Fitting a nanobody to an AlpA family regulator

The target is a bacterial transcriptional regulator of the AlpA family. The site is a mostly helical surface with adjoining loops, where hydrophobic side chains lie among charged ones, and the binder is a nanobody.

Target sequence: MNSEPWVTAEDVAQHLGVAKDTVYRWRERKALPAHRVGRLWKFQLSEVDDWVRSGGADEESTGPDKKEFSRR

Starting nanobody: QVQLVETGGGLVQAGGSLRLSCAASGNIYQILIMGWYRQAPGKQRELVAAIMNGGRTTYADSVQGRFTISRDNAKNAVYLQMNSLTPEDTAVYFCNAIMLDPEDPLEILKYWGQGTQVTVSS

The predicted pose of the binder on its target:
Amino acid sequence: MNSEPWVTAEDVAQHLGVAKDTVYRWRERKALPAHRVGRLWKFQLSEVDDWVRSGGADEESTGPDKKEFSRR
Amino acid sequence: QVQLVETGGGLVQAGGSLRLSCAASGNIYQILIMGWYRQAPGKQRELVAAIMNGGRTTYADSVQGRFTISRDNAKNAVYLQMNSLTPEDTAVYFCNAIMLDPEDPLEILKYWGQGTQVTVSS
């Protein structure tokens, strides 16, 4: 743990501009970092951002016009 | 299919300013984060600034107060105003966009531009 504030799933949804249900599905199915605090899931935006940046296949343009490819 | 095109790089004297622009084009669904990374020779690529779809911004400590990131949602574009430049800011600057996969909205796609050179002379 660090000194960063704990936020709710609604806060994460607003932060990224997605539906709250998407945040819960990411928690359940894609290992979005979250922590149990009592009966609630809480998040740190730094961990969420890191997860978003590391998620999916890293598609780097090393020459003209290279494109991102989705990977599962 | 998404492409990122950076413009605005170049040579500038120390203390000067540059404004970088990056526009995303193609089959754009929903952007989560856009931002700028940089890589100097012999160093790892590092985050410079990011702006989230919700409007929050993040800056590297080394650029805080000197650089300003902004975006134009209608154009799917992001801008980096770089003021008070120093030779330590010399690097290739890469635009980055992270967005939802329209075919599976639980998946995330990451796109990178080719990079634009910024050179700050003393």
């Amino acid at each position: 743990m660090n000194s960063e504030p704990w936020v709710t799933a609604e806060d994460v949804a607003q932060h990224l501009g997605v539906a709250k249900d998407t945040v819960y599905r990411w928690r359940e199915r894609k290992a979005l970092p979250a922590h149990r605090v009592g009966r609630l899931w809480k998040f740190q935006l730094s961990e969420v951002d890191d997860w978003v940046r590391s998620g999916g296949a890293d598609e780097e343009s090393t020459g003209p016009d290279k494109k991102e490819f989705s990977r599962r | 299919q998404v492409q990122l095109v950076e413009t605005g790089g170049g040579l500038v004297q120390a203390g000067g300013s540059l404004r970088l622009s990056c526009a995303a084009s193609g089959n754009i669904y929903q952007i989560l984060i856009m931002g700028w990374y940089r890589q100097a020779p012999g160093k790892q690529r590092e985050l410079v600034a990011a702006i989230m779809n919700g409007g929050r911004t993040t800056y590297a400590d080394s650029v805080q107060g000197r650089f300003t990131i902004s975006r134009d949602n209608a154009k799917n574009a992001v801008y980096l105003q770089m003021n008070s430049l120093t030779p330590e800011d010399t690097a290739v600057y890469f635009c980055n966009a992270i967005m939802l996969d329209p075919e599976d909205p639980l998946e995330i796609l990451k796109y990178w531009g080719q990079g634009t050179q910024v050179t700050v002379s003393s």

All structures and outcomes here are predicted by computation, not measured. Residues are numbered sequentially along each chain, not by an antibody scheme.

At the start, the nanobody's CDR1 loop touches target G17 and V52, CDR2 lies against H15, L16, L45 and D49, and CDR3 covers a patch that includes W26, W51, V52 and R53. Each design makes one or more replacements in the best nanobody so far, called the parent, and is compared with it.

I33E, in CDR1, is expected to be a much stronger binder than the starting nanobody. Isoleucine rests on target V52, whereas glutamate lies against target R53 and forms a salt bridge with it. The pose shifts and binder N53 loses its hydrogen bond to the target's L16 backbone, but the charge pairing appears to outweigh that loss. This design becomes the parent.

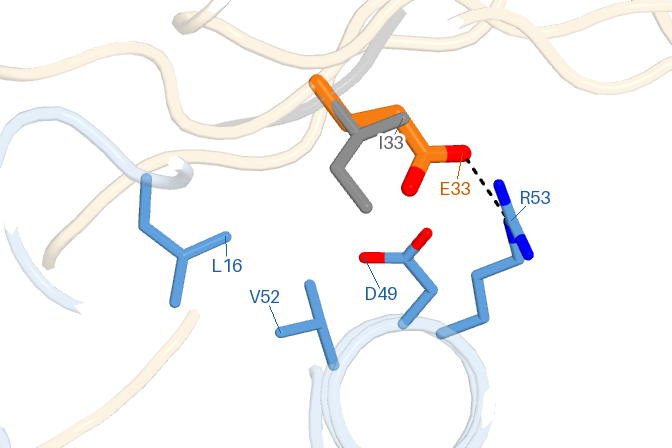
I33E near target L16, D49, V52 and R53, with the old side chain in gray, the new one in orange and target residues in blue. Dashes in these pictures mark polar contacts in a single prediction; the text counts only contacts that most of the models share.

G54A with T58M, both in CDR2, underperforms badly in silico. Alanine keeps glycine's backbone hydrogen bond with target H15 and adds packing there. Threonine only grazes target D49 and R53, and methionine only R53. These modest changes do not explain so large a drop, and neither replacement is kept.

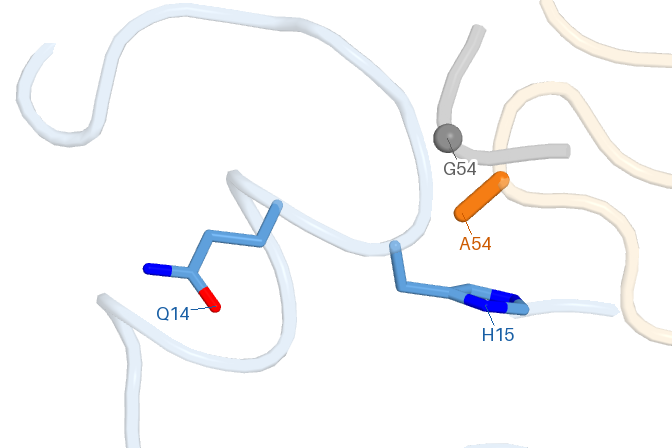
G54A beside target Q14 and H15.

E107I, in CDR3, is computed to be neutral, so the parent stays. Glutamate's salt bridge with target K30 disappears, and isoleucine merely brushes target A57. This particular bridge seems to contribute little, as often happens when water competes for the charges.

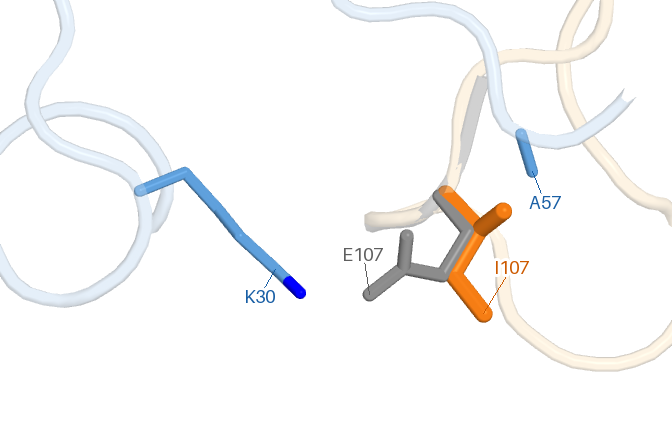
E107I with target K30 and A57.

Pairing Q30N in CDR1 with E107Y in CDR3 is computed to be unfavorable. The shorter asparagine still hydrogen bonds to the target's G17 backbone, while tyrosine trades the salt bridge with target K30 for a hydrogen bond and packing. Nearby, binder L106 and I108 stop packing against target W26, and I108 picks up target V52. Poorer coverage of the tryptophan may be the cost, though neither replacement can be singled out.

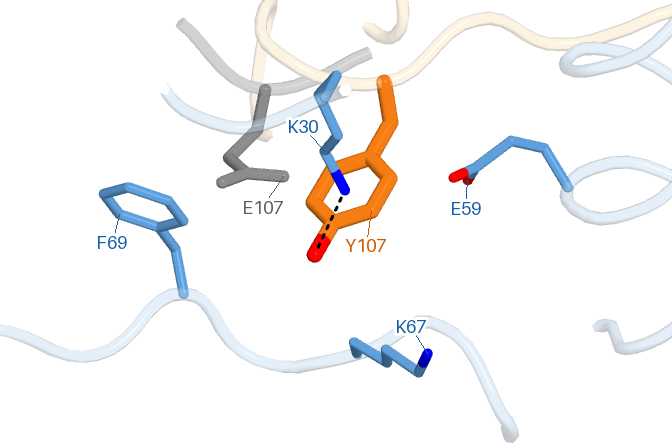
E107Y with target K30, E59, K67 and F69.

R56K, in CDR2, performs about like the parent in silico and is not adopted. Arginine lies against target H15 and L45. Lysine keeps H15, gives up L45 and makes a salt bridge with target D49. Either long, positively charged side chain seems to suit this spot.

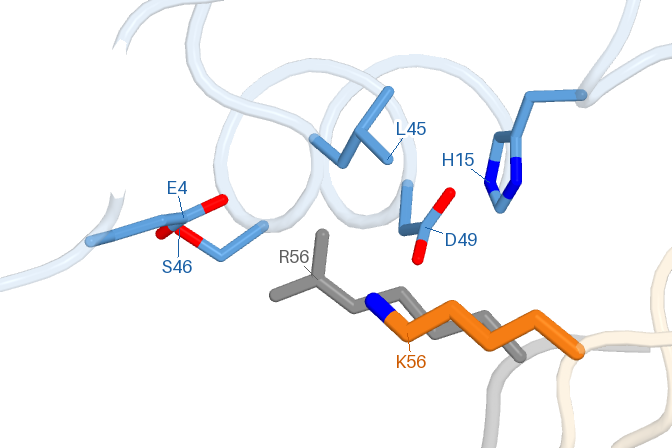
R56K among target H15, L45, S46 and D49.

The design carrying Q30K in CDR1 and L106A in CDR3 is expected to be a much weaker binder. Both positions keep their hydrogen bonds, to the target's G17 backbone and to W26 respectively, but alanine loses leucine's packing against target R25 and W26. That is a plausible cause, although the new positive charge in CDR1 could also contribute.

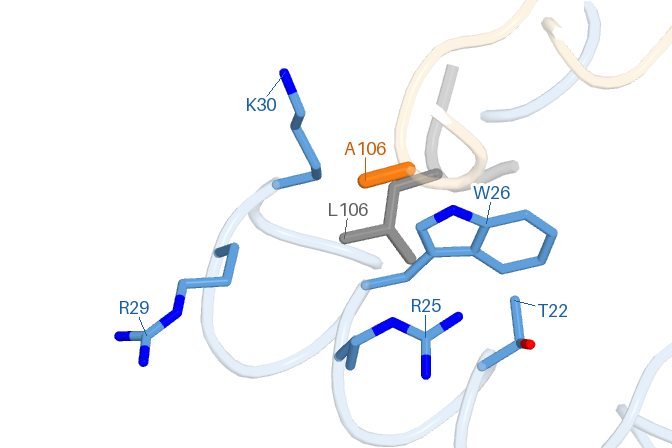
L106A facing target R25, W26, R29 and K30.

N53Y, in CDR2, outperforms the parent in silico. Tyrosine touches the same target residues as asparagine, L16 and G17, and its ring probably gives them a broader surface to rest against. Binder M52 gains contact with target V52, while binder Q30 moves its hydrogen bond from the G17 backbone to that of L16 and settles against G17. The parent now carries I33E and N53Y.

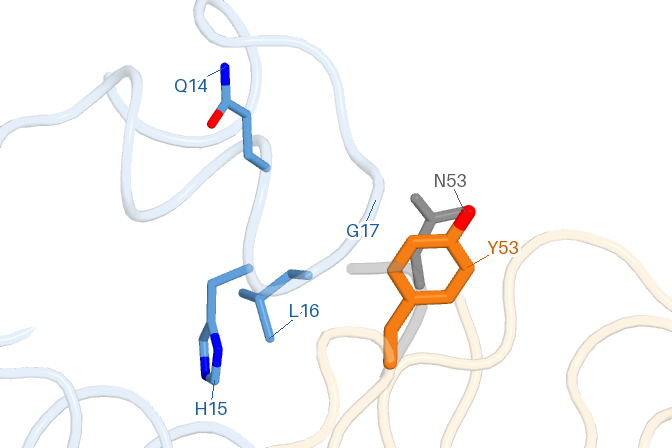
N53Y alongside target Q14, H15, L16 and G17.

R56F is computed to be unfavorable. In this parent, the CDR2 arginine touches target H15, L45 and S46 and forms a salt bridge with D49. Phenylalanine retains only H15. The pose shifts, and CDR1 loses contacts from Q30 to target L16 and G17 and from L32 to target V52. Since lysine is tolerated, the position seems to favor a flexible, positive side chain over a neutral ring.

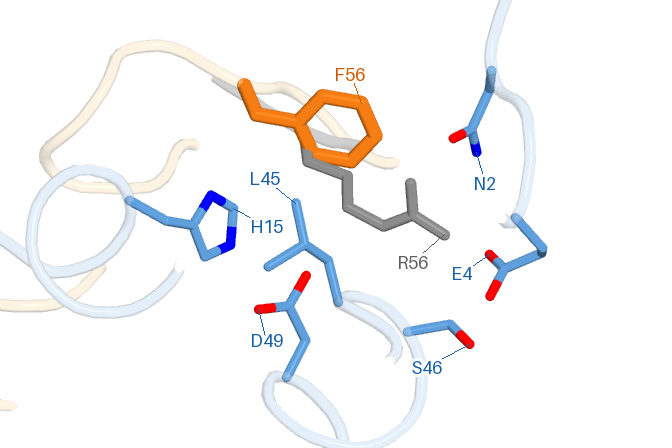
R56F among target H15, L45, S46 and D49.

Together, L32I in CDR1 and L109Q in CDR3 underperform in silico. Binder L32 spans target L16 and V52, but isoleucine, which branches closer to the backbone, holds only L16. Binder position 109 goes from slight contact to none that lasts. The shifted pose adds contacts with target V18, R53 and A57, yet binder M52 leaves V52 and binder Q30 loses its hydrogen bond. Thinner packing around V52 may be what hurts.

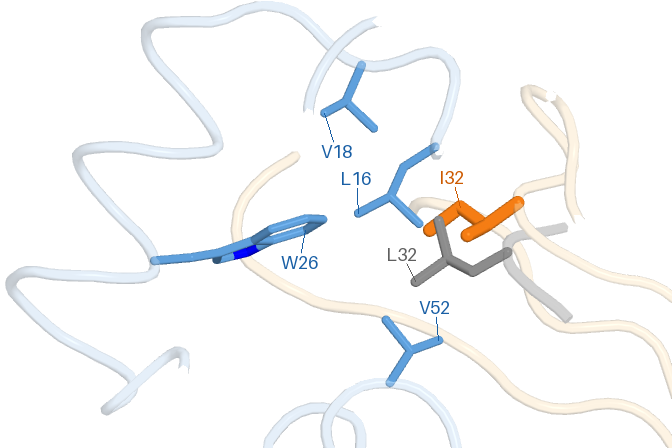
L32I with target L16, V18, W26 and V52.

D101T, in CDR3, is expected to bind about as well as the parent. Neither aspartate nor threonine makes lasting contact with the target, which may be why removing the charge matters so little. Binder L32 gains contact with target W26 without evident benefit, and the parent is unchanged.

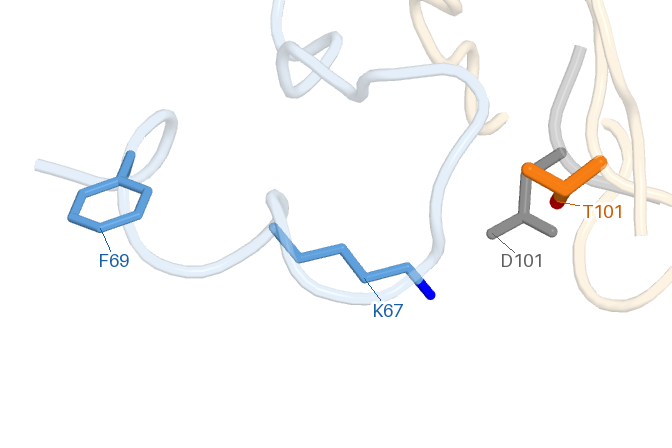
D101T with target K67 and F69.

Combining L32M in CDR1 with L100A in CDR3 is expected to give a weaker binder. Methionine keeps target L16 and reaches V18 and W26, but lets go of V52. Alanine loses the contact that binder L100 makes with W26. As the pose shifts, binder M52 also leaves V52, and binder Q30 returns its hydrogen bond to target G17. The new packing apparently fails to cover the losses, though either replacement could be responsible.

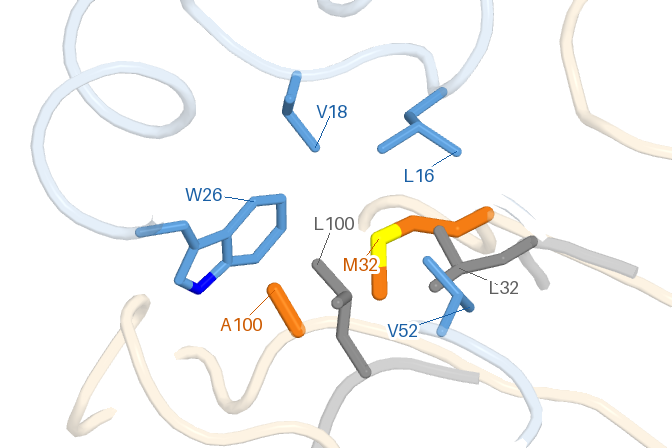
L32M and L100A around target L16, V18, W26 and V52.

L32F plus E33W, neighbors in CDR1, is computed to be highly unfavorable. Like methionine, phenylalanine exchanges target V52 for V18 and W26. Tryptophan still lies against target R53 but cannot form a salt bridge. The pose moves, separating binder L47 and I98 from R53 and undoing binder L106's packing on W26. Losing the charge pair would fit the result for I33E, but the added bulk of both rings may matter too.

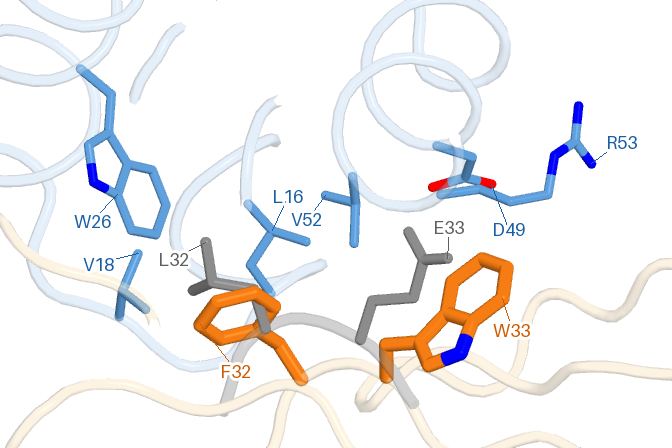
L32F and E33W with target L16, V18, W26, V52 and R53.

K110I, in CDR3, comes out level with the parent in silico and is not kept. The lysine hydrogen bonds to the target's R53 backbone, and its own backbone pairs with those of target A57 and E59. In a shifted pose, isoleucine instead rests on target G55, as does binder I108. The hydrogen bonds may be worth little, or the new packing may offset them.

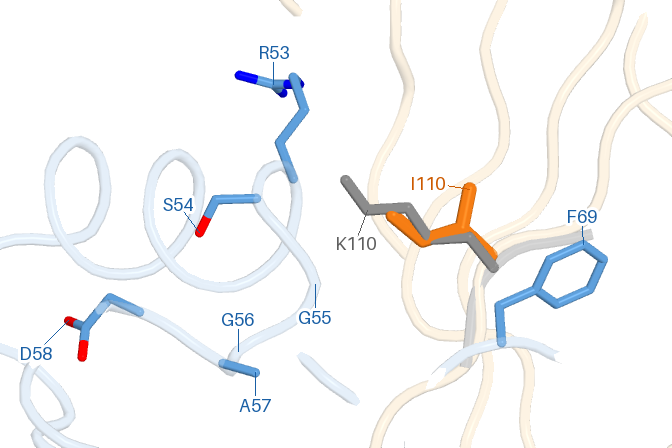
K110I near target R53, G55, G56, A57 and D58.

I98V with L109R, both in CDR3, is computed to be favorable. The smaller valine keeps target V52 and releases R53, and binder L32 gains contact with target W26. Binder L109 only skims target A57 and E59, and arginine finds no stable partner. Longer-range attraction to the target's acidic stretch around E59 is conceivable, but the contacts do not settle the cause. Both replacements pass into the parent.

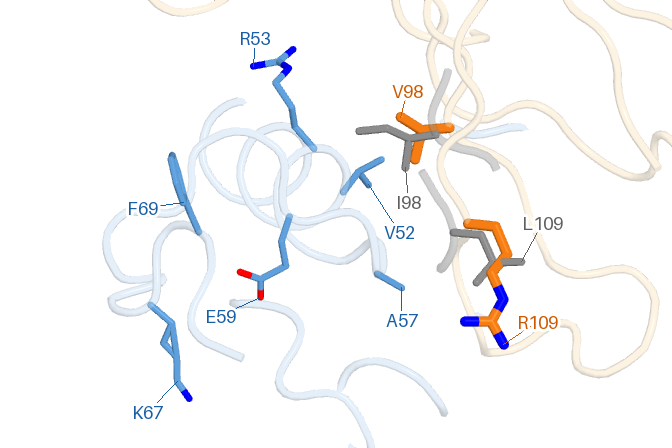
I98V and L109R with target V52, R53, A57 and E59.

Y53E, in CDR2, underperforms by a wide margin in silico. Glutamate keeps target L16 but loses G17, and binder R56 slips off target S46. With tyrosine preferred to both asparagine and glutamate, this patch probably rewards a broad, uncharged side chain. A carboxylate would have to shed water here with no positive partner in return.

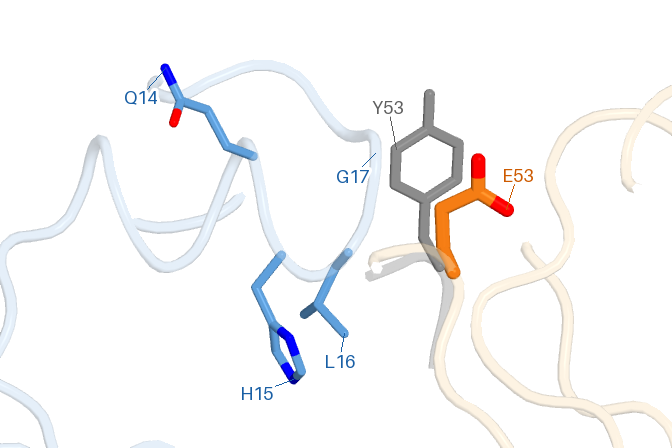
Y53E alongside target Q14, H15, L16 and G17.

T58Q, in CDR2, is computed to make little difference. Threonine hardly reaches target R53, while the longer glutamine hydrogen bonds to it. That arginine already pairs with binder E33, so another polar partner may add little. The parent stands.

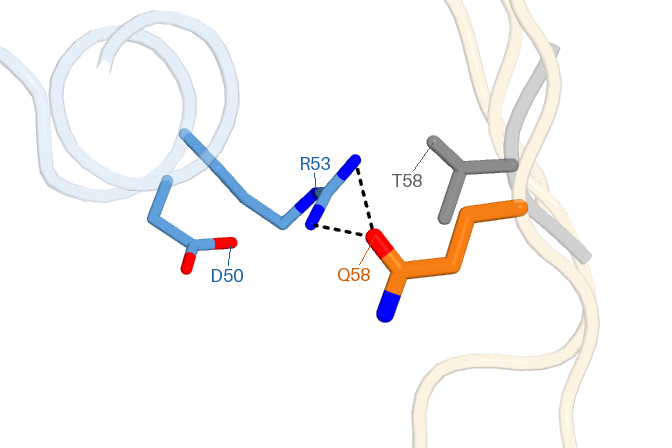
T58Q near target D50 and R53.

The best design overall carries I33E, N53Y, I98V and L109R, and is expected to be a much stronger binder than the starting nanobody. Its interface is predicted with confidence.

Final nanobody: QVQLVETGGGLVQAGGSLRLSCAASGNIYQILEMGWYRQAPGKQRELVAAIMYGGRTTYADSVQGRFTISRDNAKNAVYLQMNSLTPEDTAVYFCNAVMLDPEDPLEIRKYWGQGTQVTVSS

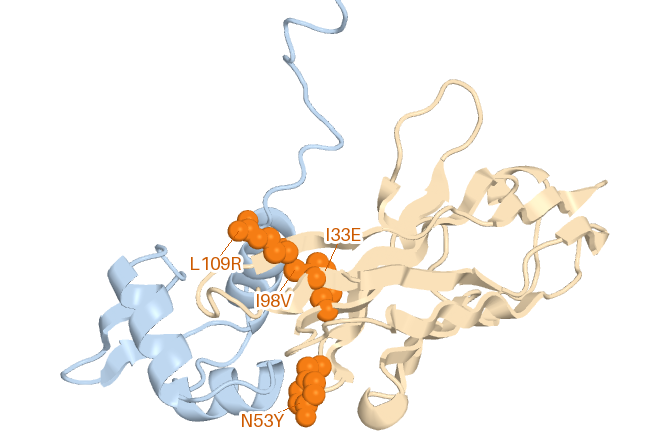
The final complex, with the target in pale blue, the binder in pale orange and side chains that differ from the start as orange spheres.

Against this target, the predictions most clearly favor glutamate at binder position 33 to pair with target R53, and tyrosine at binder position 53 to cover target L16 and G17. They also favor arginine or lysine at binder position 56, beside target H15 and D49. Binder V98 and R109 are supported only as a pair.

The favored models also keep the target's hydrophobic residues covered, with binder L32, M52 and V98 on V52, binder L32, L100 and I108 on W26, and binder L106 alongside on R25. Designs that reshape L32 or trim L100 or L106 to alanine all fare worse, though each includes another replacement. Binder positions 58, 101, 107 and 110 tolerate the single replacements tried, so a polar contact gained or lost is not enough to judge a design. What the predictions discourage is putting an aromatic ring in place of the charge at binder position 33 or 56, placing an acid at binder position 53, and thinning the packing over target W26 and V52.